# Side-chain changes in a minibinder against the pentraxin domain of zebrafish adhesion GPCR G6

The starting design is a 63-residue minibinder whose three helices sit against strands, loops and a short helix of its target, the pentraxin (PTX) domain of Adhesion G-protein coupled receptor G6 from Danio rerio. All structures and binding outcomes here are computed predictions, not measurements.

Target sequence: RNQKVTMPKSSKTILRVSNSISIPVLTAFTVCFEIARTAQKATETIFTLSDAAGTSILAFEKTSNGMELFIGASYCSVDNLLTSSDITATMKPLCLTWTKSSGLIGVYFGGHYFSSICSASQIYTLQSGGLLQIAGKGSSSVSVDDQNLDGFIYNFRLWDHAMLSSELSALTCDTVGNVVDWDHSYWTIPGSSTQTDSTLSC

Starting binder: PPFAGDNGEKKERALRYVATMDDEDAALVRVVIALAVGSGDTDQARFLLDLLEEWEERRRAAQ

In silico complex, binder last:
């Protein structure tokens, strides 16, 4: 569990890390991962979840509008809670939560919890997902915009409920995700997209 | 025009969702618009109004 994921800096070959475990229908979630960034880019996909038809139903991205969480067709700005420059070259844990009934988006980063309401997200039930991709996104075609993360992702976990700030602060790197866990037997990771880092303790 | 100021990807996501909406979805959208207006969430209310307008236009065109 001391392997982290990165995408090559080249934009000419789509290399992606994906998890093909079936993701259930969601009306709430908590997603946590450690993240570092070695270069700032204008656009980046940190993770995306697509349904069986290939339609993206959940994504966390940097866009021209800053950091955004896409829930169905709604785009929820989280830039006032976590700006792109807050993610540095130092690996740090980040969690995002969502509750459909209230539209509440939570961000836990740097030991601090912040939240805001994204009203439009209340109209969606996230359909069961077929493909989870981290550190980039891609179809079968080459991305001309090169949205890969120049950085690293580690210990990506997903739960089917929105944790409270007290629950988020109590998490350890060993806490198991009940929807997605950082178990490499379930991930498809190209060899060029993994690095061993002995400083990672989980 | 609906979704004015949105980039192409955001508009495409919205239009794809509109294609799947039924009457119950539209009723929920109307409820959430009222909640967004009441809380002063102007950008979210505008997005939902655009989504509902597109859905209603497609229903009229189908008749």
């Amino acid at each position: 569990r001391n392997q982290k994921v990165t995408m090559p800096k080249s934009s000419k070959t789509i290399l992606r890390v994906s998890n093909s475990i079936s993701i259930p229908v969601l009306t709430a979630f908590t997603v946590c991962f450690e993240i570092a960034r070695t270069a700032q880019k204008a656009t980046e996909t940190i993770f995306t979840l697509s349904d069986a038809a290939g339609t993206s139903i959940l994504a966390f991205e940097k866009t021209s509008n800053g950091m955004e969480l896409f829930i169905g067709a709604s785009y929820c700005s989280v830039d006032n809670l976590l700006t792109s420059s807050d993610i540095t070259a130092t690996m740090k844990p980040l969690c995002l939560t969502w509750t459909k009934s209230s539209g509440l988006i939570g961000v836990y980063f740097g030991g601090h919890y912040f939240s805001s309401i994204c009203s439009a997200s209340q109209i969606y039930t996230l359909q069961s997902g077929g493909l989870l991709q981290i550190a980039g996104k891609g179809s079968s075609s080459v991305s001309v915009d090169d949205q890969n993360l120049d950085g690293f992702i580690y210990n990506f976990r997903l739960w089917d409920h929105a944790m409270l700030s007290s629950e988020l602060s109590a998490l350890t790197c060993d806490t198991v995700g009940n929807v997605v866990d950082w178990d490499h037997s379930y991930w498809t990771i190209p060899g060029s997209s993994t690095q061993t880092d002995s400083t990672l303790s989980c | 025009p609906p979704f004015a100021g949105d980039n192409g990807e955001k508009k495409e996501r919205a239009l794809r969702y509109v294609a799947t909406m039924d009457d119950e979805d539209a009723a929920l959208v109307r409820v959430v618009i009222a909640l967004a207006v009441g809380s002063g969430d102007t950008d979210q209310a505008r997005f939902l109004l655009d989504l509902l307008e597109e859905w209603e236009e497609r229903r009229r065109a189908a008749q």

Binder helix 1 supplies the charged contacts. K10 forms a salt bridge with target E68 and lies against target F70 and Y75, while E9 pairs with target K137 close to the like-charged target E61. On helix 2, L28, V29 and V32 gather around target I123. On helix 3, Q44 meets target C118, S119 and A120, F47 covers target A73 to Y75 and A120, and L48 rests on target A120 and I123.

Each trial is made from, and compared with, the incumbent, meaning the best design so far.

## 1. D43K and Q44S

Changing these neighbours on helix 3 has a large positive predicted effect. D43 has no steady target contact, whereas K43 lies against the ring of target Y75. S44 gives up the glutamine's contact with target C118 but hydrogen-bonds to the backbone of target S119 as well as A120. Binder D41 also settles against target S119.

A small polar residue may fit more closely against this backbone, and lysine plausibly suits the nearby target E68 better than aspartate does. This trial alone cannot divide the credit. Both changes are carried forward.

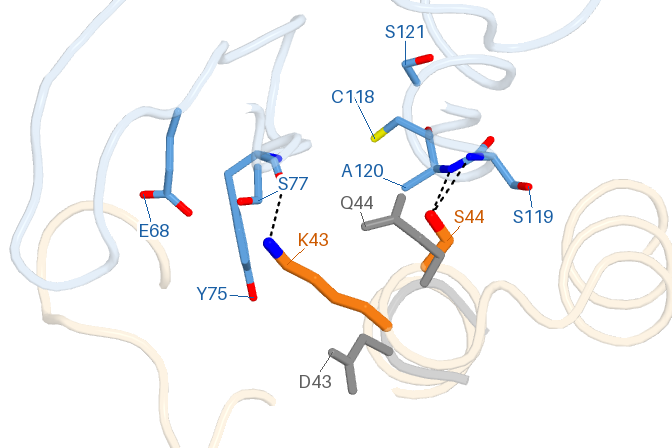
D43K and Q44S near target E68, Y75, S119 and A120, with old side chains gray, new ones orange and target residues blue. Dashes in these pictures mark polar contacts in a single prediction; the text follows the consensus of the predictions, so the two can differ.

## 2. S39R

The predicted effect of S39R, on helix 2, is positive. Serine only grazes target S119. Arginine extends along target I117 and hydrogen-bonds to target S119, Q122 and the backbone of S102. Its length and several donor groups probably let it reach partners that serine cannot. R39 joins the incumbent.

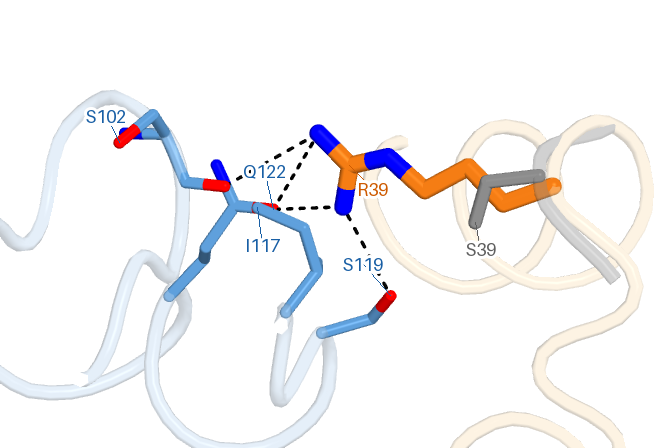
S39R with target S102, I117, S119 and Q122.

## 3. L49R

L49R, on helix 3, comes out neutral in the prediction. Neither side chain has a steady contact with the target, which probably explains the tolerance. Contacts shift elsewhere: binder R13 and K43 gain interactions with target Y75, for instance, while binder D6 loses its hydrogen bond to it. The incumbent keeps L49.

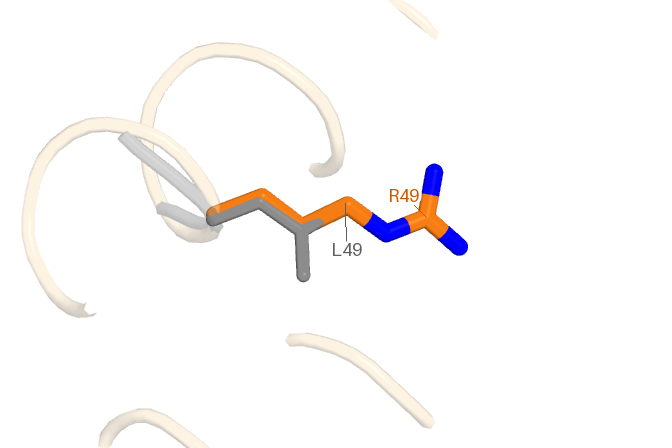
L49R, with no target residue close enough to draw.

## 4. N7S

With N7S, in the loop before helix 1, predicted binding is essentially unchanged. One small polar residue replaces another, and neither engages the target. Binder R13 gains a hydrogen bond to the backbone of target S56, and binder R16 leans on target T55, to no evident benefit. The change is not kept.

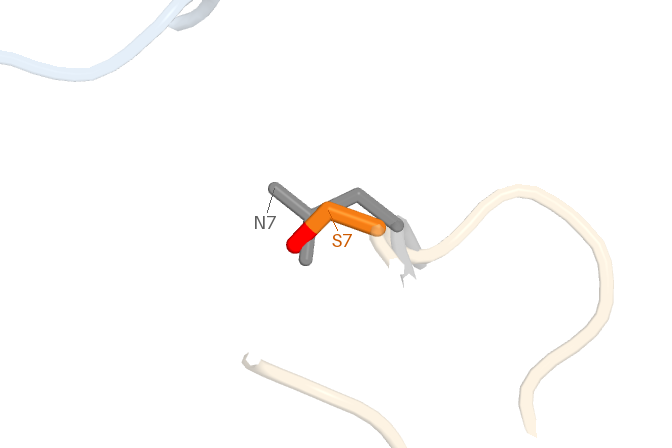
N7S, with no target residue near enough to show.

## 5. T20R and L49R

For this pair the predicted effect is strongly negative. Neither T20 on helix 1 nor L49 steadily touches the target in the incumbent, yet the variant cannot be placed on the target with confidence. L49R alone is neutral, so suspicion falls on T20R or the combination. The contacts do not explain the loss, and the incumbent stands.

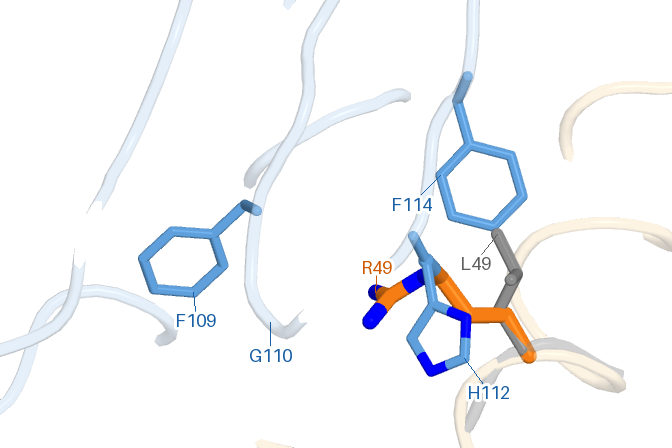
L49R with the old binder laid onto the new pose, near target F109, G110, H112 and F114.

## 6. R13M and L48F

Together, R13M and L48F have a large negative predicted effect. In the incumbent, R13 on helix 1 hydrogen-bonds to target S56 and lies across target F70 and A73, while L48 fits against target A120 and I123. No reliable binding arrangement emerges for the variant.

Methionine lacks arginine's hydrogen-bond donors, and a rigid phenyl ring may be too bulky for the leucine's space. Either change could be responsible, and both are dropped.

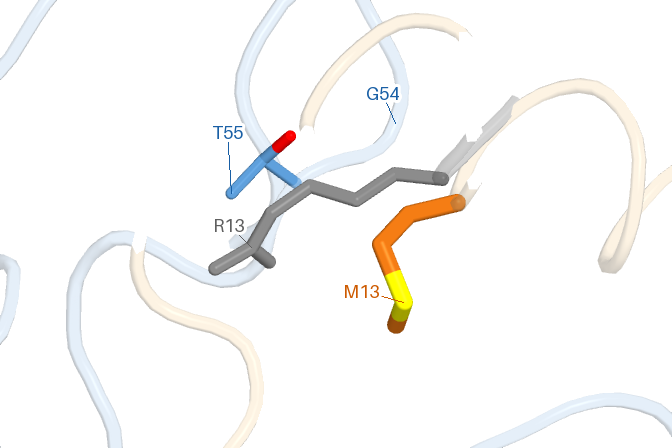
R13M with the old binder laid onto the new pose, near target G54 and T55.

## 7. Y17F

Removing a hydroxyl from helix 1 with Y17F has a neutral predicted effect. In the incumbent, Y17 touches target A73 and Y124, while F17 touches target I123 and Y124. Elsewhere, binder R16 gains contacts with target T55, as binder R13 and F47 each lose one. The ring appears sufficient here without its hydroxyl, but Y17 stays.

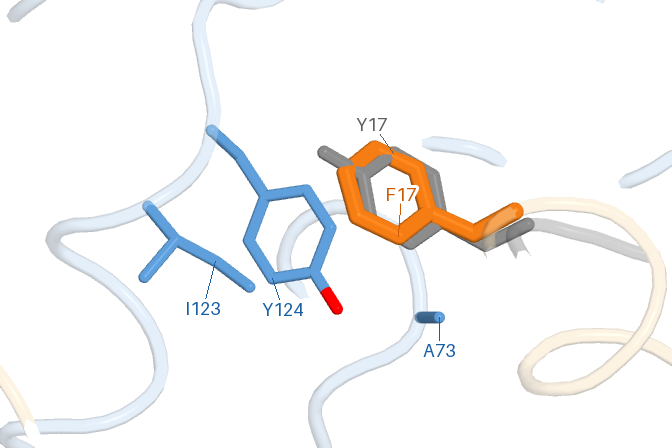
Y17F beside target A73, I123 and Y124.

## 8. K10M and A36H

The prediction for K10M with A36H is sharply negative. Methionine cannot reproduce the salt bridge from K10 to target E68, even if it could still lie on target F70 and Y75. A36, on helix 2, just brushes target S119, and histidine may crowd that spot. The variant has no trustworthy pose, so both explanations remain inferences. Neither change is kept.

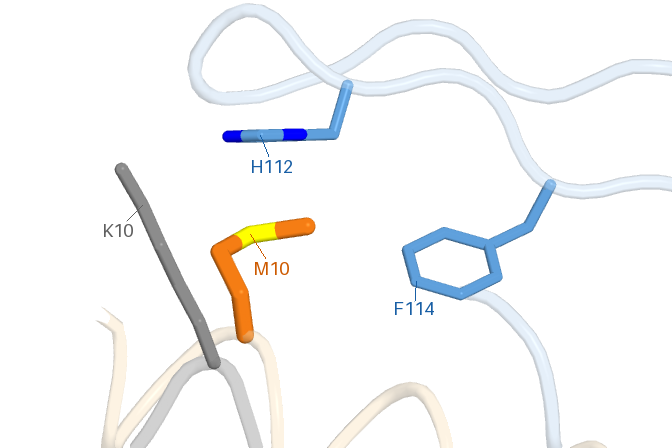
K10M with the old binder laid onto the new pose, near target H112 and F114.

## 9. D6M and S44L

These two changes give a strongly negative predicted effect. In the incumbent, loop residue D6 hydrogen-bonds to target Y75, and S44 sits against the backbone of target S119 and A120. Both become larger and nonpolar, and the binder's placement becomes uncertain. A need for a small polar residue at 44 would agree with trial 1, although D6M may contribute too. The incumbent is unchanged.

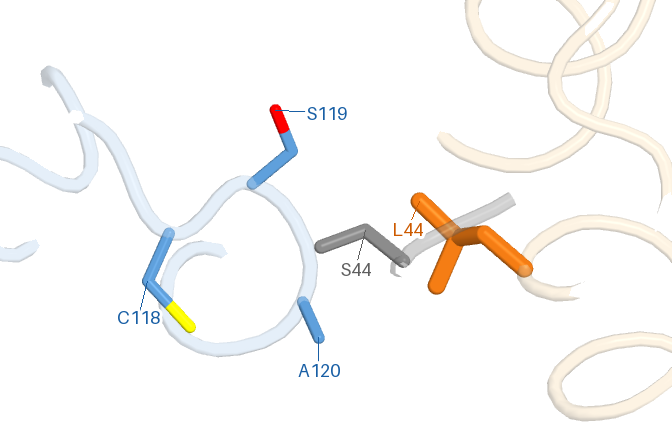
S44L beside target C118, S119 and A120.

## 10. E9Y

E9Y, on helix 1, leaves predicted binding about level. Glutamate is attracted to target K137 but sits near the negative charge of target E61. Tyrosine hydrogen-bonds to both and rests against target E61 and F70. Those gains may simply offset the lost salt bridge, so a richer set of contacts need not mean a better design. E9 remains.

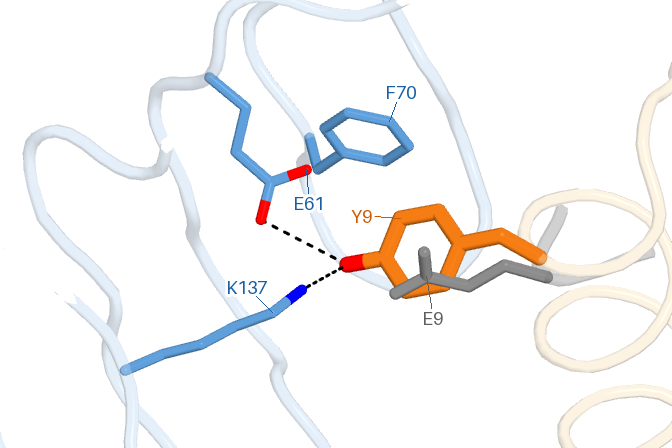
E9Y with target E61, F70 and K137.

## 11. N7S and F47Y

Here the predicted effect is slightly positive. Position 7 still makes no steady contact. On helix 3, Y47 keeps the ring's contacts with target S74, Y75 and A120, and adds hydrogen bonds to target Y124 and the backbone of target A73. Binder R13 loses its hydrogen bond to target S56.

Since N7S alone is neutral, F47Y is the likelier source of the small gain, probably because its hydroxyl finds polar partners while the ring stays packed. Both changes enter the incumbent.

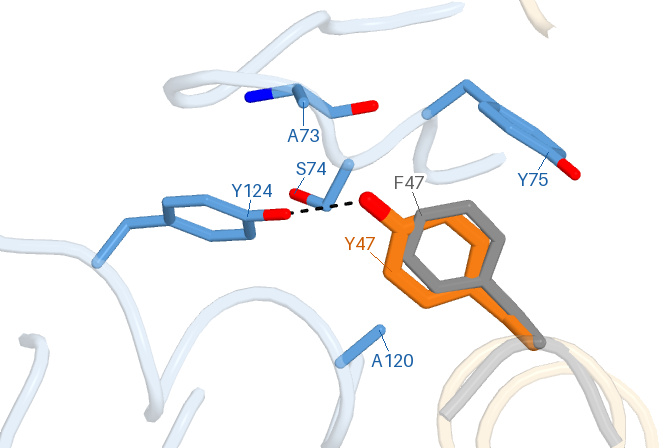
F47Y among target A73, S74, Y75, A120 and Y124.

## 12. K43D and R59K

K43D with R59K is neutral for predicted binding. In the incumbent, K43 forms a salt bridge with target E68 and lies on target Y75. Aspartate does neither, although binder R46 picks up a hydrogen bond to Y75 that may compensate. Position 59, further along helix 3, has no steady contact either way.

That position 43 can revert so cheaply suggests Q44S supplies most of the gain in trial 1, though the surrounding sequence now differs. The incumbent keeps K43 and R59.

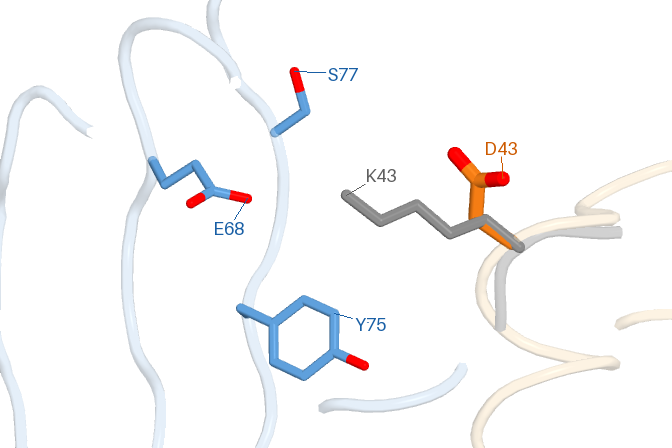
K43D near target E68, Y75 and S77.

## 13. S44M and L48Y

A large negative predicted effect follows from S44M and L48Y. Both helix 3 positions face target A120 in the incumbent, with S44 also meeting target S119 and L48 target I123. With both enlarged, the model finds no dependable pose. Crowding against the target's short helix would fit trials 6 and 9 too, although none of the three isolates either position. Both changes are discarded.

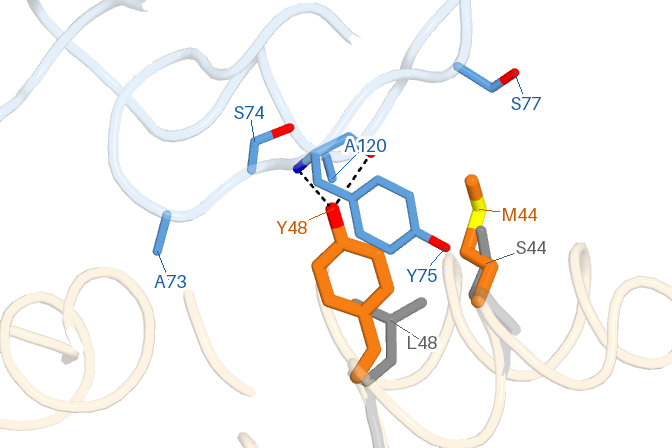
S44M and L48Y with the old binder laid onto the new pose, near target A73, S74, Y75, S77 and A120.

## 14. R16N and Y47E

The combined predicted effect of R16N and Y47E is neutral. On helix 1, N16 loses the arginine's contacts with target T55. E47 retains only the contact with target Y75, giving up both of the tyrosine's hydrogen bonds. Meanwhile binder R13 engages target S56, and binder K43 bonds to the backbone of target Y75. These gains may compensate, but the contacts do not fully explain why losing the ring costs so little. The incumbent stays.

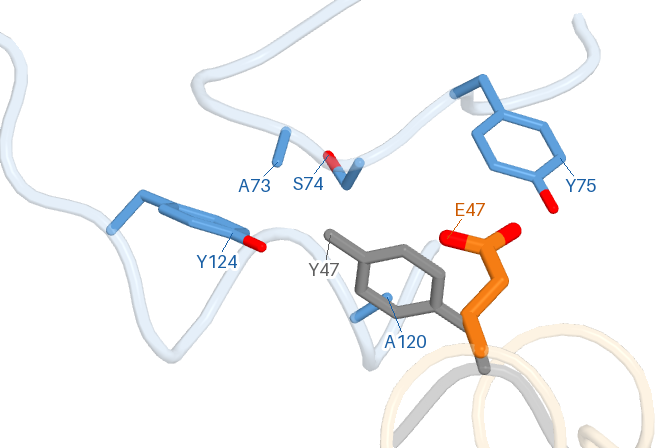
Y47E with target A73, S74, Y75, A120 and Y124.

## The best design and what the target wants

The best design is that of trial 11, carrying N7S, S39R, D43K, Q44S and F47Y. Its predicted binding is far better than that of the start, and its interface is modelled with confidence.

Final binder: PPFAGDSGEKKERALRYVATMDDEDAALVRVVIALAVGRGDTKSARYLLDLLEEWEERRRAAQ

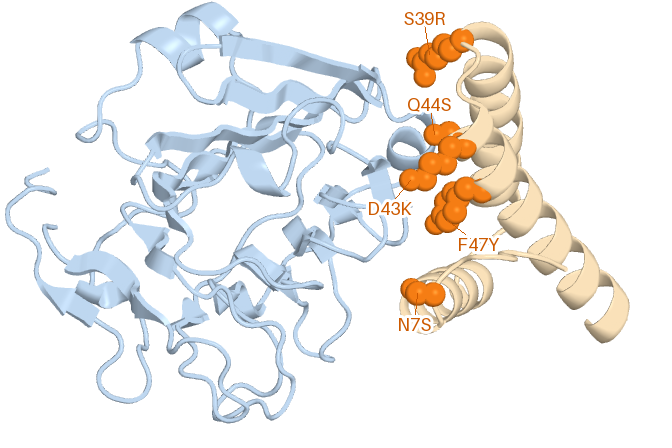
The final complex, with the target pale blue, the binder pale orange and side chains that differ from the start as orange spheres.

The predictions favor a close fit around the target's short helix, from S119 to I123. That means a small polar serine at binder position 44 to meet the backbone, and a long hydrogen-bond donor, arginine, at 39. Binder L48 and the untested L28, V29 and V32 supply aliphatic packing around target I123.

Over target E68, F70 and Y75, the favored designs keep binder D6, K10 and R13, although each is only ever replaced alongside another change. Tyrosine at 47 seems to offer a small advantage without being essential. Binder positions 7, 9, 16, 17, 43, 49 and 59 each tolerate a substitution.

The combinations to avoid, by these predictions, are those that put bulkier residues at 36, 44 or 48, or trade the charged residues at 6, 10 or 13 for methionine. T20R with L49R also fares badly, so a position without target contacts is not automatically free to change.